# Side-chain chemistry at an antibody interface with an ABM domain-containing protein

A protein surface that mixes charged helices with nonpolar strands poses an awkward chemical problem: a binder must bury the nonpolar groups while compensating the charges that lose contact with water. The site considered here, on an ABM domain-containing protein from Pseudomonadota, is of this kind, and the binder is an antibody Fv. All structures and outcomes below come from computation, not from experiment.

Target sequence: MPKLAIIATIDVAPGTRDKVLPLLMAHRTRSLKDEPGTLEFNVLVPRDDAAKLLLHEVYQDEAAFEAHRNAPSIAQFRKESAEFGVKVAGTWCTPAE

Starting design: VH: QVQLVQSGAEVKKPGSSVKVSCKASGYTFTSYTMHWVRQAPGQGLEWMGWINPGNGNAQYNEKFKGRVTITADKSTSTAYMELSSLRSEDTAVYYCARSERGLLYWGQGTTVTVSS VL: DIQMTQSPSSLSASVGDRVTITCKASQNIDNELAWYQQKPGKAPKSLISSASTLQSGVPSRFSGSGSGTDFTLTISSLQPEDFATYFCQQDYQIPYTFGQGTKVEIK

Predicted structure:
């Protein structure tokens, strides 16, 4: 029943954020369209760190997040962004009510 | 509290099948993936596959392709793993494990012995 | 498949020693690595998720670090109950895979 939220930090190689961002936005679009349990997917651009992107994601449950992690869209993003040194670290959260 | 209780030990002949059960309690069964992992005597851990009990979708380690079937019964909160065409190298302890926050929380294990 | 290589495969140590176990992934797995402890005849017990997040009830002498391909489990002051086999596991992509284990023995 409780939804799962992920706050993720994406590190990119210096000077590559403008190349990663469109790929990430396409991934967002595919995930929201194709994955019923992916409820929210917000991409945030830090004003003071040009080598980072932030994500706020909301999933129906833990199983939905596991499905997202193994879906075609994230596989495509990983392939497309591989040359830009993308590294992701996530924090698992329960949305406060 | 979360519990995963597995069926008892089995002794099987080569060429037969085994079906191990895993009864879950203390959490919403359909909200977490259920994994199956085995460990041969004196060996490491080997992931066999997982199921989303909410929709019945399962995925498998290609190593076991065609021999393993993972299912779930929502009405009894029970997951099952069936391994067919058993060989002596399938002798192992078989664990179910619920995934949460990138971690597996394990049942007590079921020993399956395959001998002629 | 992503290969997880642990080192050392075994080590001998005394109570109070600092123990370090490494785990290397054959490709980037971000921080999606877990550590487990297993005693003979028992199911594995979860210690650390997401490379460095200590699980509730796990003593603070355990810590994890690393990202990308290189990860470390550290026990700052080994206790008698810590003699066990330790496994790393990646949960980045299926098939999920484990290291071969590191057996920590009494010297």
């Amino acid at each position: 029943m409780p939804k799962l939220a992920i706050i993720a930090t994406i590190d990119v190689a210096p000077g590559t954020r403008d190349k990663v961002l469109p790929l990430l936005m396409a991934h967002r679009t595919r995930s929201l369209k194709d994955e019923p349990g992916t409820l929210e997917f917000n991409v945030l651009v830090p004003r003071d760190d040009a080598a980072k992107l932030l994500l706020h994601e909301v999933y129906q449950d833990e199983a939905a997040f596991e499905a997202h992690r193994n879906a075609p869209s994230i596989a495509q993003f990983r392939k497309e962004s591989a040359e830009f040194g993308v590294k992701v670290a996530g924090t698992w959260c329960t949305p406060a009510e | 509290q979360v519990q995963l209780v597995q069926s008892g030990a089995e002794v099987k002949k080569p060429g037969s099948s085994v079906k191990v059960s895993c009864k879950a309690s203390g959490y919403t069964f359909t909200s977490y993936t259920m994994h199956w992992v085995r460990q041969a005597p004196g060996q490491g851990l080997e992931w066999m596959g997982w199921i989303n009990p909410g929709n019945g979708n399962a995925q498998y380690n290609e190593k076991f392709k065609g021999r393993v079937t993972i299912t779930a019964d929502k009405s009894t909160s029970t997951a099952y793993m069936e391994l067919s065409s058993l060989r002596s190298e399938d002798t192992a302890v078989y664990y179910c494990a619920r995934s949460e926050r990138g971690l597996l929380y394990w049942g007590q294990g079921t020993t399956v012995t395959v001998s002629s | 498949d992503i290969q997880m290589t642990q080192s050392p495969s075994s080590l001998s140590a005394s109570v109070g020693d600092r123990v370090t176990i490494t785990c290397k992934a054959s490709q980037n797995i971000d921080n999606e690595l877990a550590w487990y402890q297993q005693k003979p005849g028992k199911a594995p017990k979860s210690l650390i998720s997401s490379a460095s997040t200590l699980q509730s009830g796990v003593p603070s002498r355990f810590s994890g670090s690393g990202s990308g391909t290189d990860f470390t489990l550290t026990i700052s002051s080994l206790q008698p109950e810590d003699f066990a086999t330790y496994f790393c596991q990646q949960d980045y992509q299926i098939p999920y895979t484990f290291g071969q284990g590191t057996k920590v023995e009494i010297k």

Heavy- and light-chain residues carry the prefixes H: and L:, and target residues carry none. Numbering is sequential along each chain and follows no antibody convention. Each round makes a swap in the working design, the best so far, and is judged against it.

## Round 1: H:T33I

Isoleucine replaces H:T33, which lies in CDR-H1 against the helical residues A63 and E66. The swap is predicted to be neutral and is not kept. Isoleucine meets the same partners, suggesting that threonine's hydroxyl matters little here.

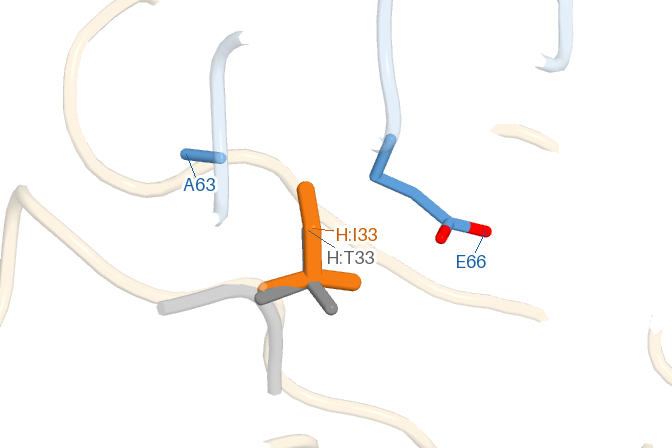
H:T33I beside A63 and E66, with the old side chain gray, the new one orange and target residues blue. The close-ups each come from a single predicted structure, whose polar contacts are dashed; a bond that most other predictions lack is treated as absent in the text.

## Round 2: L:D30R

L:D30, in CDR-L1, rests against the strand residues K87 and V88 and hydrogen-bonds to the V88 backbone. With arginine in its place, predicted binding is far weaker. The complex cannot be modelled reliably, but a long cation plausibly suits neither aspartate's hydrogen-bonding role nor the neighbourhood of K87.

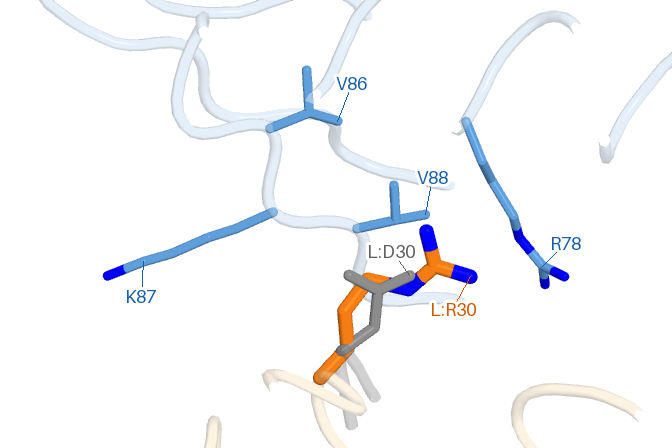
L:D30R with R78, V86, K87 and V88.

## Round 3: H:R101N

In CDR-H3, H:R101 contacts W92 and hydrogen-bonds to E62 through its own backbone. Asparagine here is predicted to be beneficial and enters the working design. Both interactions persist, so the contacts do not explain the gain; a shorter side chain may simply be easier to accommodate.

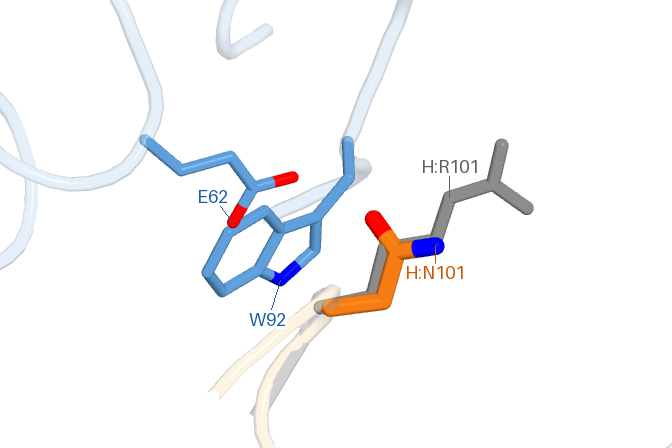
H:R101N with E62 and W92.

## Round 4: H:Y32K

This swap puts lysine at H:Y32, a CDR-H1 residue lying against E62. Predicted affinity is about the same, and tyrosine stays. Lysine forms a salt bridge with E62, while a hydrogen bond from H:S99 to E66 disappears, so the changes may offset each other.

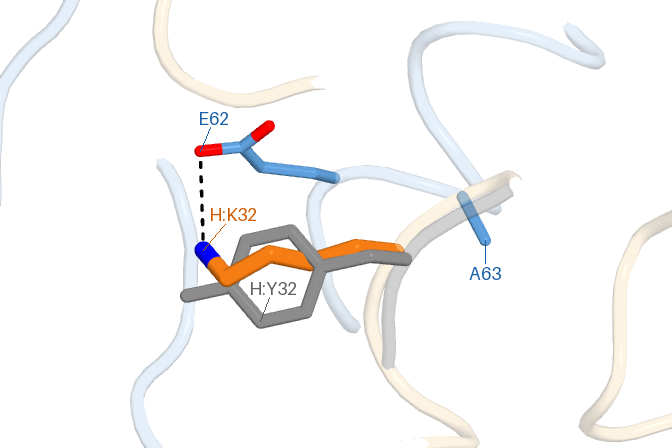
H:Y32K with E62 and A63.

## Round 5: H:Y32S

Serine next replaces the same tyrosine, removing the ring that meets E62. The result is predicted to be neutral and is not adopted. Serine only grazes E62 and A63; the H:E100 backbone gains a hydrogen bond to E62, and H:N101 loses contact with W92. The ring appears dispensable.

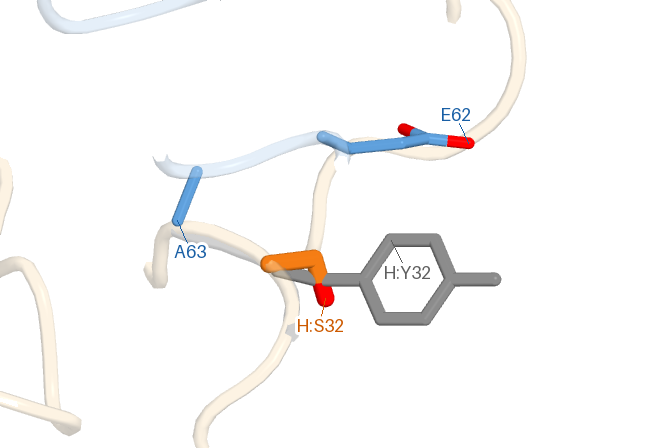
H:Y32S with E62 and A63.

## Round 6: L:N31T

L:N31, in CDR-L1, sits against the strand residue A89. Threonine is expected neither to help nor to hurt, and asparagine remains. The new side chain only brushes V88 and A89, and the H:S99 bond to E66 is lost. A similarly compact polar residue seems an adequate substitute.

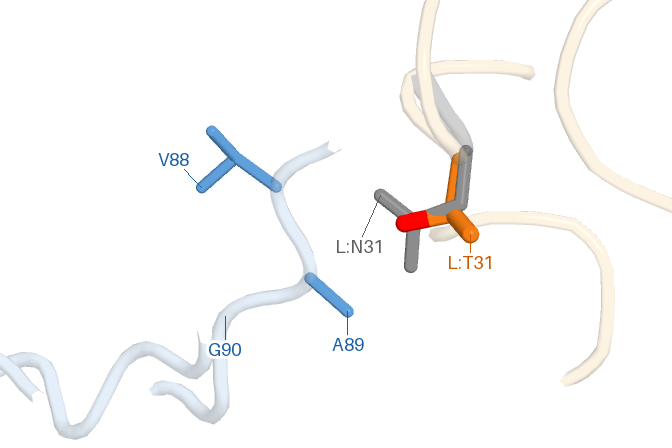
L:N31T with V88, A89 and G90.

## Round 7: L:D30T

Threonine is tried at L:D30, which contacts V88 and bonds to its backbone. The predicted loss is large, and no dependable binding geometry emerges. Since threonine is small and uncharged, bulk and positive charge cannot be the only liabilities here; aspartate's carboxylate itself probably matters.

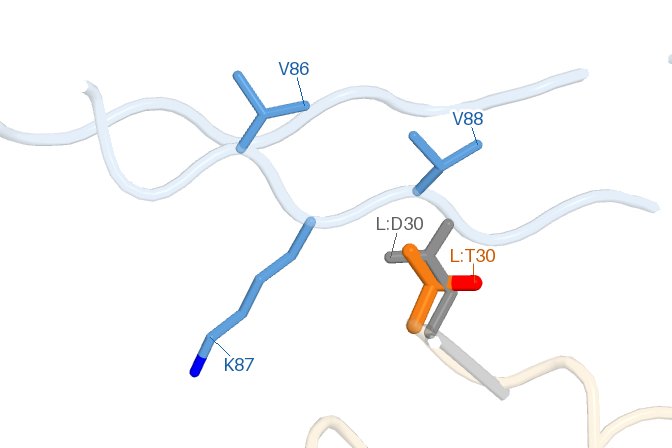
L:D30T with V86, K87 and V88.

## Round 8: H:N101I

Isoleucine replaces H:N101, which touches W92 and bonds through its backbone to E62. This is predicted to be strongly deleterious, and the Fv can no longer be placed with confidence. Unlike arginine and asparagine, isoleucine is nonpolar and branches next to the backbone, which may disturb the loop conformation that reaches E62.

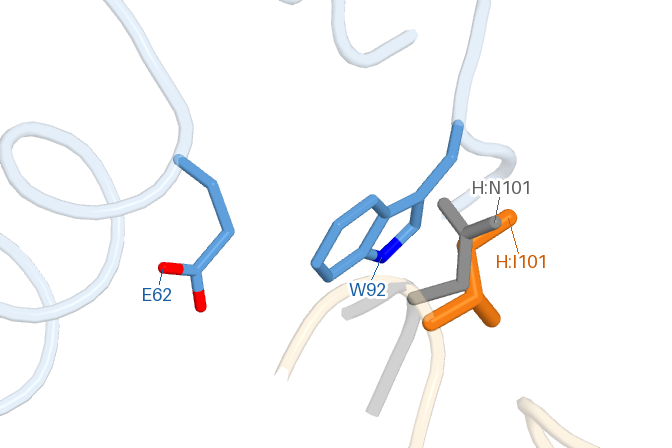
H:N101I with E62 and W92.

## Round 9: L:D30G

Glycine removes the L:D30 side chain that lies against V88 and bonds to its backbone. Predicted binding is weaker, so aspartate stays. Glycine makes only marginal contact with V88, although L:N28 gains a hydrogen bond to the V86 backbone. That partial compensation may explain why glycine costs less than arginine or threonine.

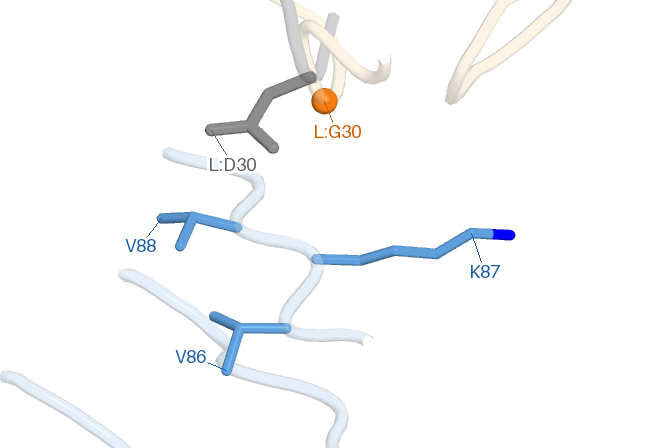
L:D30G with V86, K87 and V88.

## Round 10: L:E32M

L:E32, in CDR-L1, forms a salt bridge with the helical residue R69. Replacing it with methionine gives a predicted gain, and the swap joins H:R101N in the working design. Methionine only skims R69 and R78, so new contacts hardly account for this. Because L:D91 also pairs with R69, the glutamate may have cost more in desolvation and repulsion than it returned.

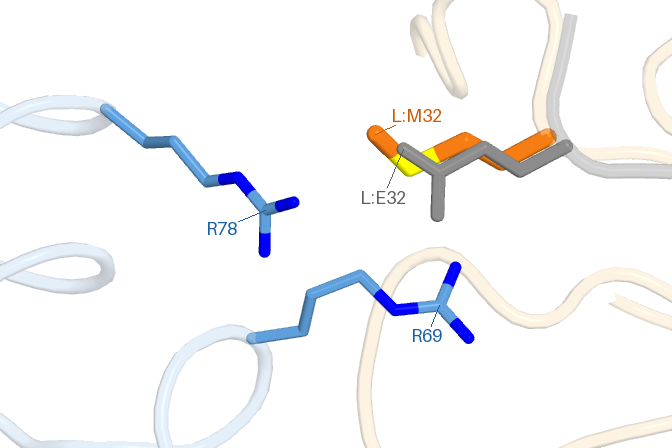
L:E32M with R69 and R78.

## Round 11: L:N31L

Leucine takes the place of L:N31 against A89. The swap is expected to hurt and is set aside. Leucine still meets A89, and L:I94 gains contact with N70, so the contacts offer no clear cause. A bulkier, nonpolar group may fit this strand less well than asparagine or threonine.

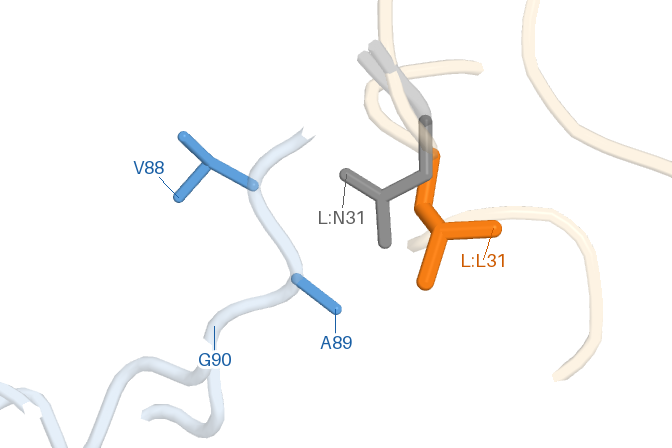
L:N31L with V88, A89 and G90.

## Round 12: H:G54R

H:G54, in CDR-H2, has no consistent contact with the target. With arginine there, predicted affinity is higher, and the swap is carried forward. Arginine forms a salt bridge with the loop residue D61. The likely benefit is that it adds a complementary charge without sacrificing an existing contact.

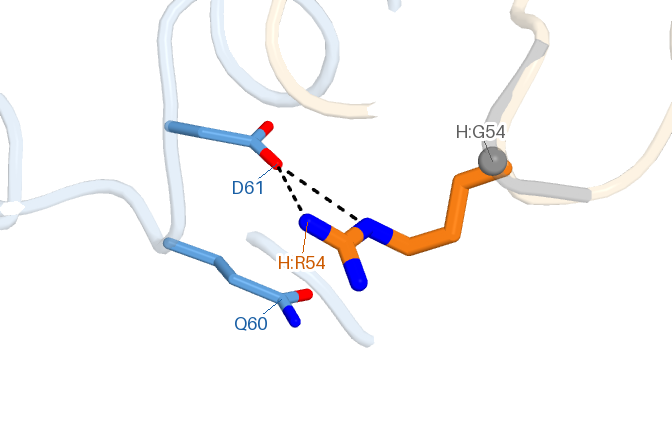
H:G54R with Q60 and D61.

## Round 13: H:G102F

Phenylalanine replaces H:G102, a CDR-H3 residue in light contact with W92. A large predicted loss follows, and glycine is retained. The ring only grazes R69 and W92, while H:N101 loses its backbone bond to E62 and H:Y32 loses a contact with M1. The added bulk probably displaces the loop.

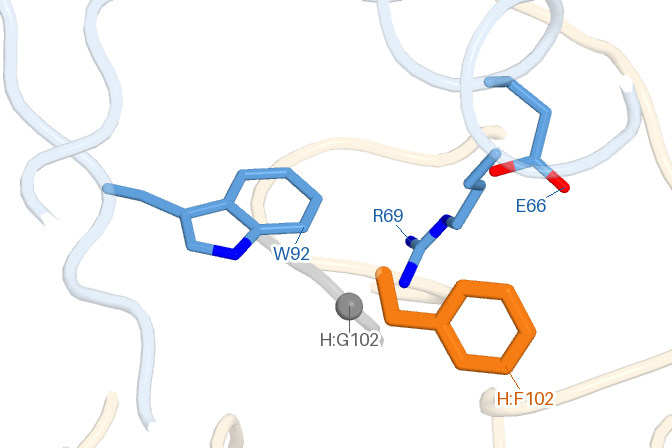
H:G102F with E66, R69 and W92.

## Round 14: H:Y32N

H:Y32, which now touches both M1 and E62, is changed to asparagine. Predicted binding is essentially unchanged, and the working design stands. Asparagine keeps the E62 contact but not that with M1. Together with lysine and serine, it suggests a position that accepts varied polar side chains.

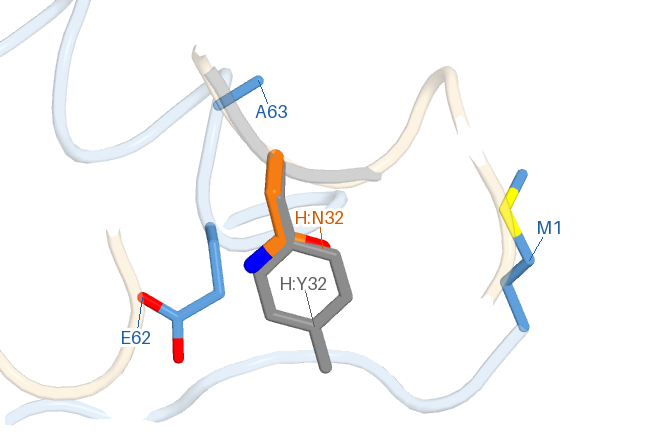
H:Y32N with M1, E62 and A63.

## Round 15: H:R54K

Lysine replaces H:R54, the salt-bridge partner of D61. The exchange is predicted to be neutral, so arginine stays. Lysine makes the same bridge, implying that a positive charge with sufficient reach matters more than the particular group that carries it.

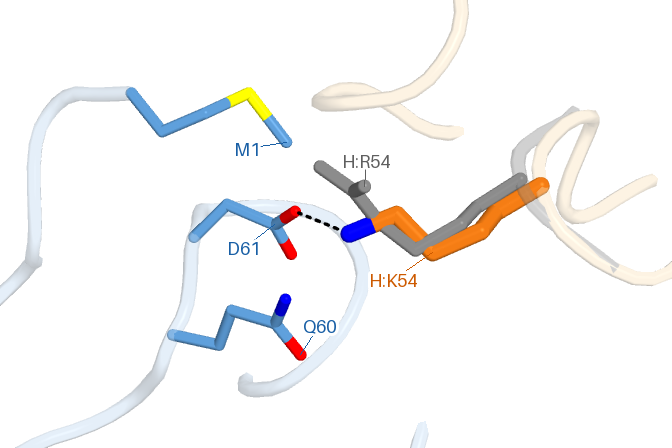
H:R54K with M1, Q60 and D61.

## Round 16: L:N31R

Arginine is placed at L:N31, the neighbour of A89. Predicted affinity is much lower, and the swap is dropped. Contact with A89 persists and the L:I94 backbone gains a hydrogen bond to N70, but H:Y32 leaves M1. These shifts explain little, though the trend from threonine through leucine to arginine suggests limited room, with charge perhaps adding to the penalty.

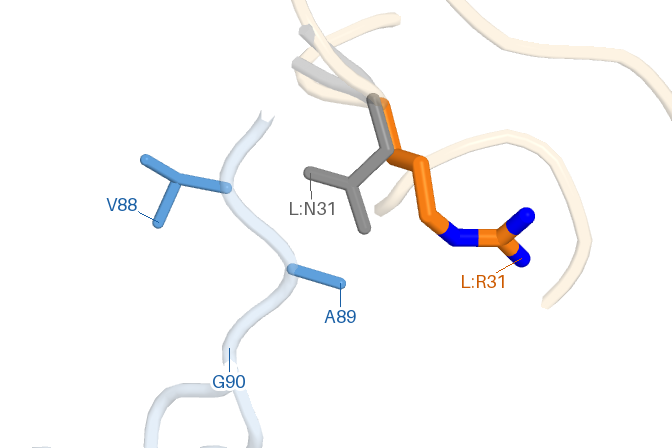
L:N31R with V88, A89 and G90.

## Round 17: L:N28W

L:N28, in CDR-L1, lies just within reach of V86 and K87. Tryptophan here is predicted to be deleterious and is not kept. Its ring settles against K87 and L:I94 gains contact with N70, but L:D30 loses K87 and L:N31 loses A89. The ring apparently makes its contact at its neighbours' expense.

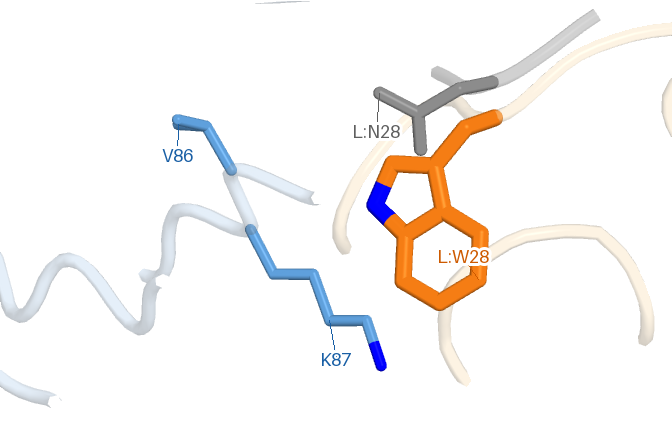
L:N28W with V86 and K87.

## The combined design: H:G54R+H:R101N+L:E32M

The best design overall carries these three swaps. Its predicted binding is far stronger than that of the starting design, and its interface is modelled with confidence.

Final design: VH: QVQLVQSGAEVKKPGSSVKVSCKASGYTFTSYTMHWVRQAPGQGLEWMGWINPRNGNAQYNEKFKGRVTITADKSTSTAYMELSSLRSEDTAVYYCARSENGLLYWGQGTTVTVSS VL: DIQMTQSPSSLSASVGDRVTITCKASQNIDNMLAWYQQKPGKAPKSLISSASTLQSGVPSRFSGSGSGTDFTLTISSLQPEDFATYFCQQDYQIPYTFGQGTKVEIK

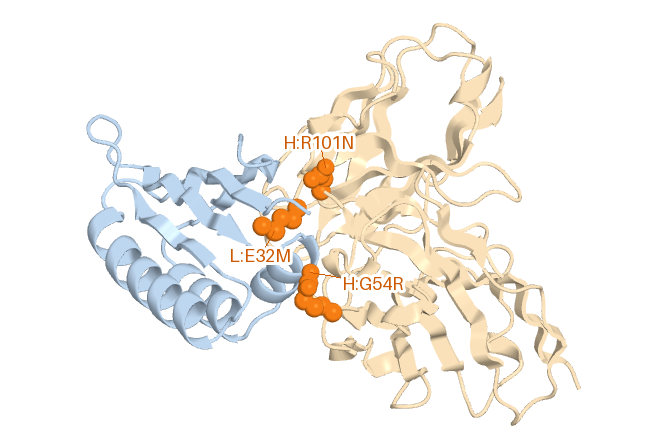
The whole final complex, with the target pale blue, the binder pale orange and side chains that differ from the start as orange spheres.

## What the target asks of a binder

On the acidic side of the site, the predictions favor arginine or lysine at H:54, opposite D61. Backbone hydrogen bonds from H:S31 to E62 and A63, and from H:N101 to E62, appear to seat the heavy chain. Asparagine is the preferred residue tried at H:101, with glycine beside it at H:102; isoleucine at the former and phenylalanine at the latter are best avoided. H:32 tolerates varied polar residues, and H:33 accepts threonine or isoleucine.

The modelled helical contacts also involve H:W50 with E66, L:Y96 with E66 and N70, L:D91 with R69, and L:Y92 with R78, although no round varies these binder residues. Near R69, the predictions favor neutral methionine over glutamate at L:32, even at the price of a salt bridge.

Along the strand, they favor aspartate at L:30 for the V88 backbone and a compact polar residue at L:31 against A89. They disfavor arginine, threonine or glycine at L:30, leucine or arginine at L:31, and tryptophan at L:28.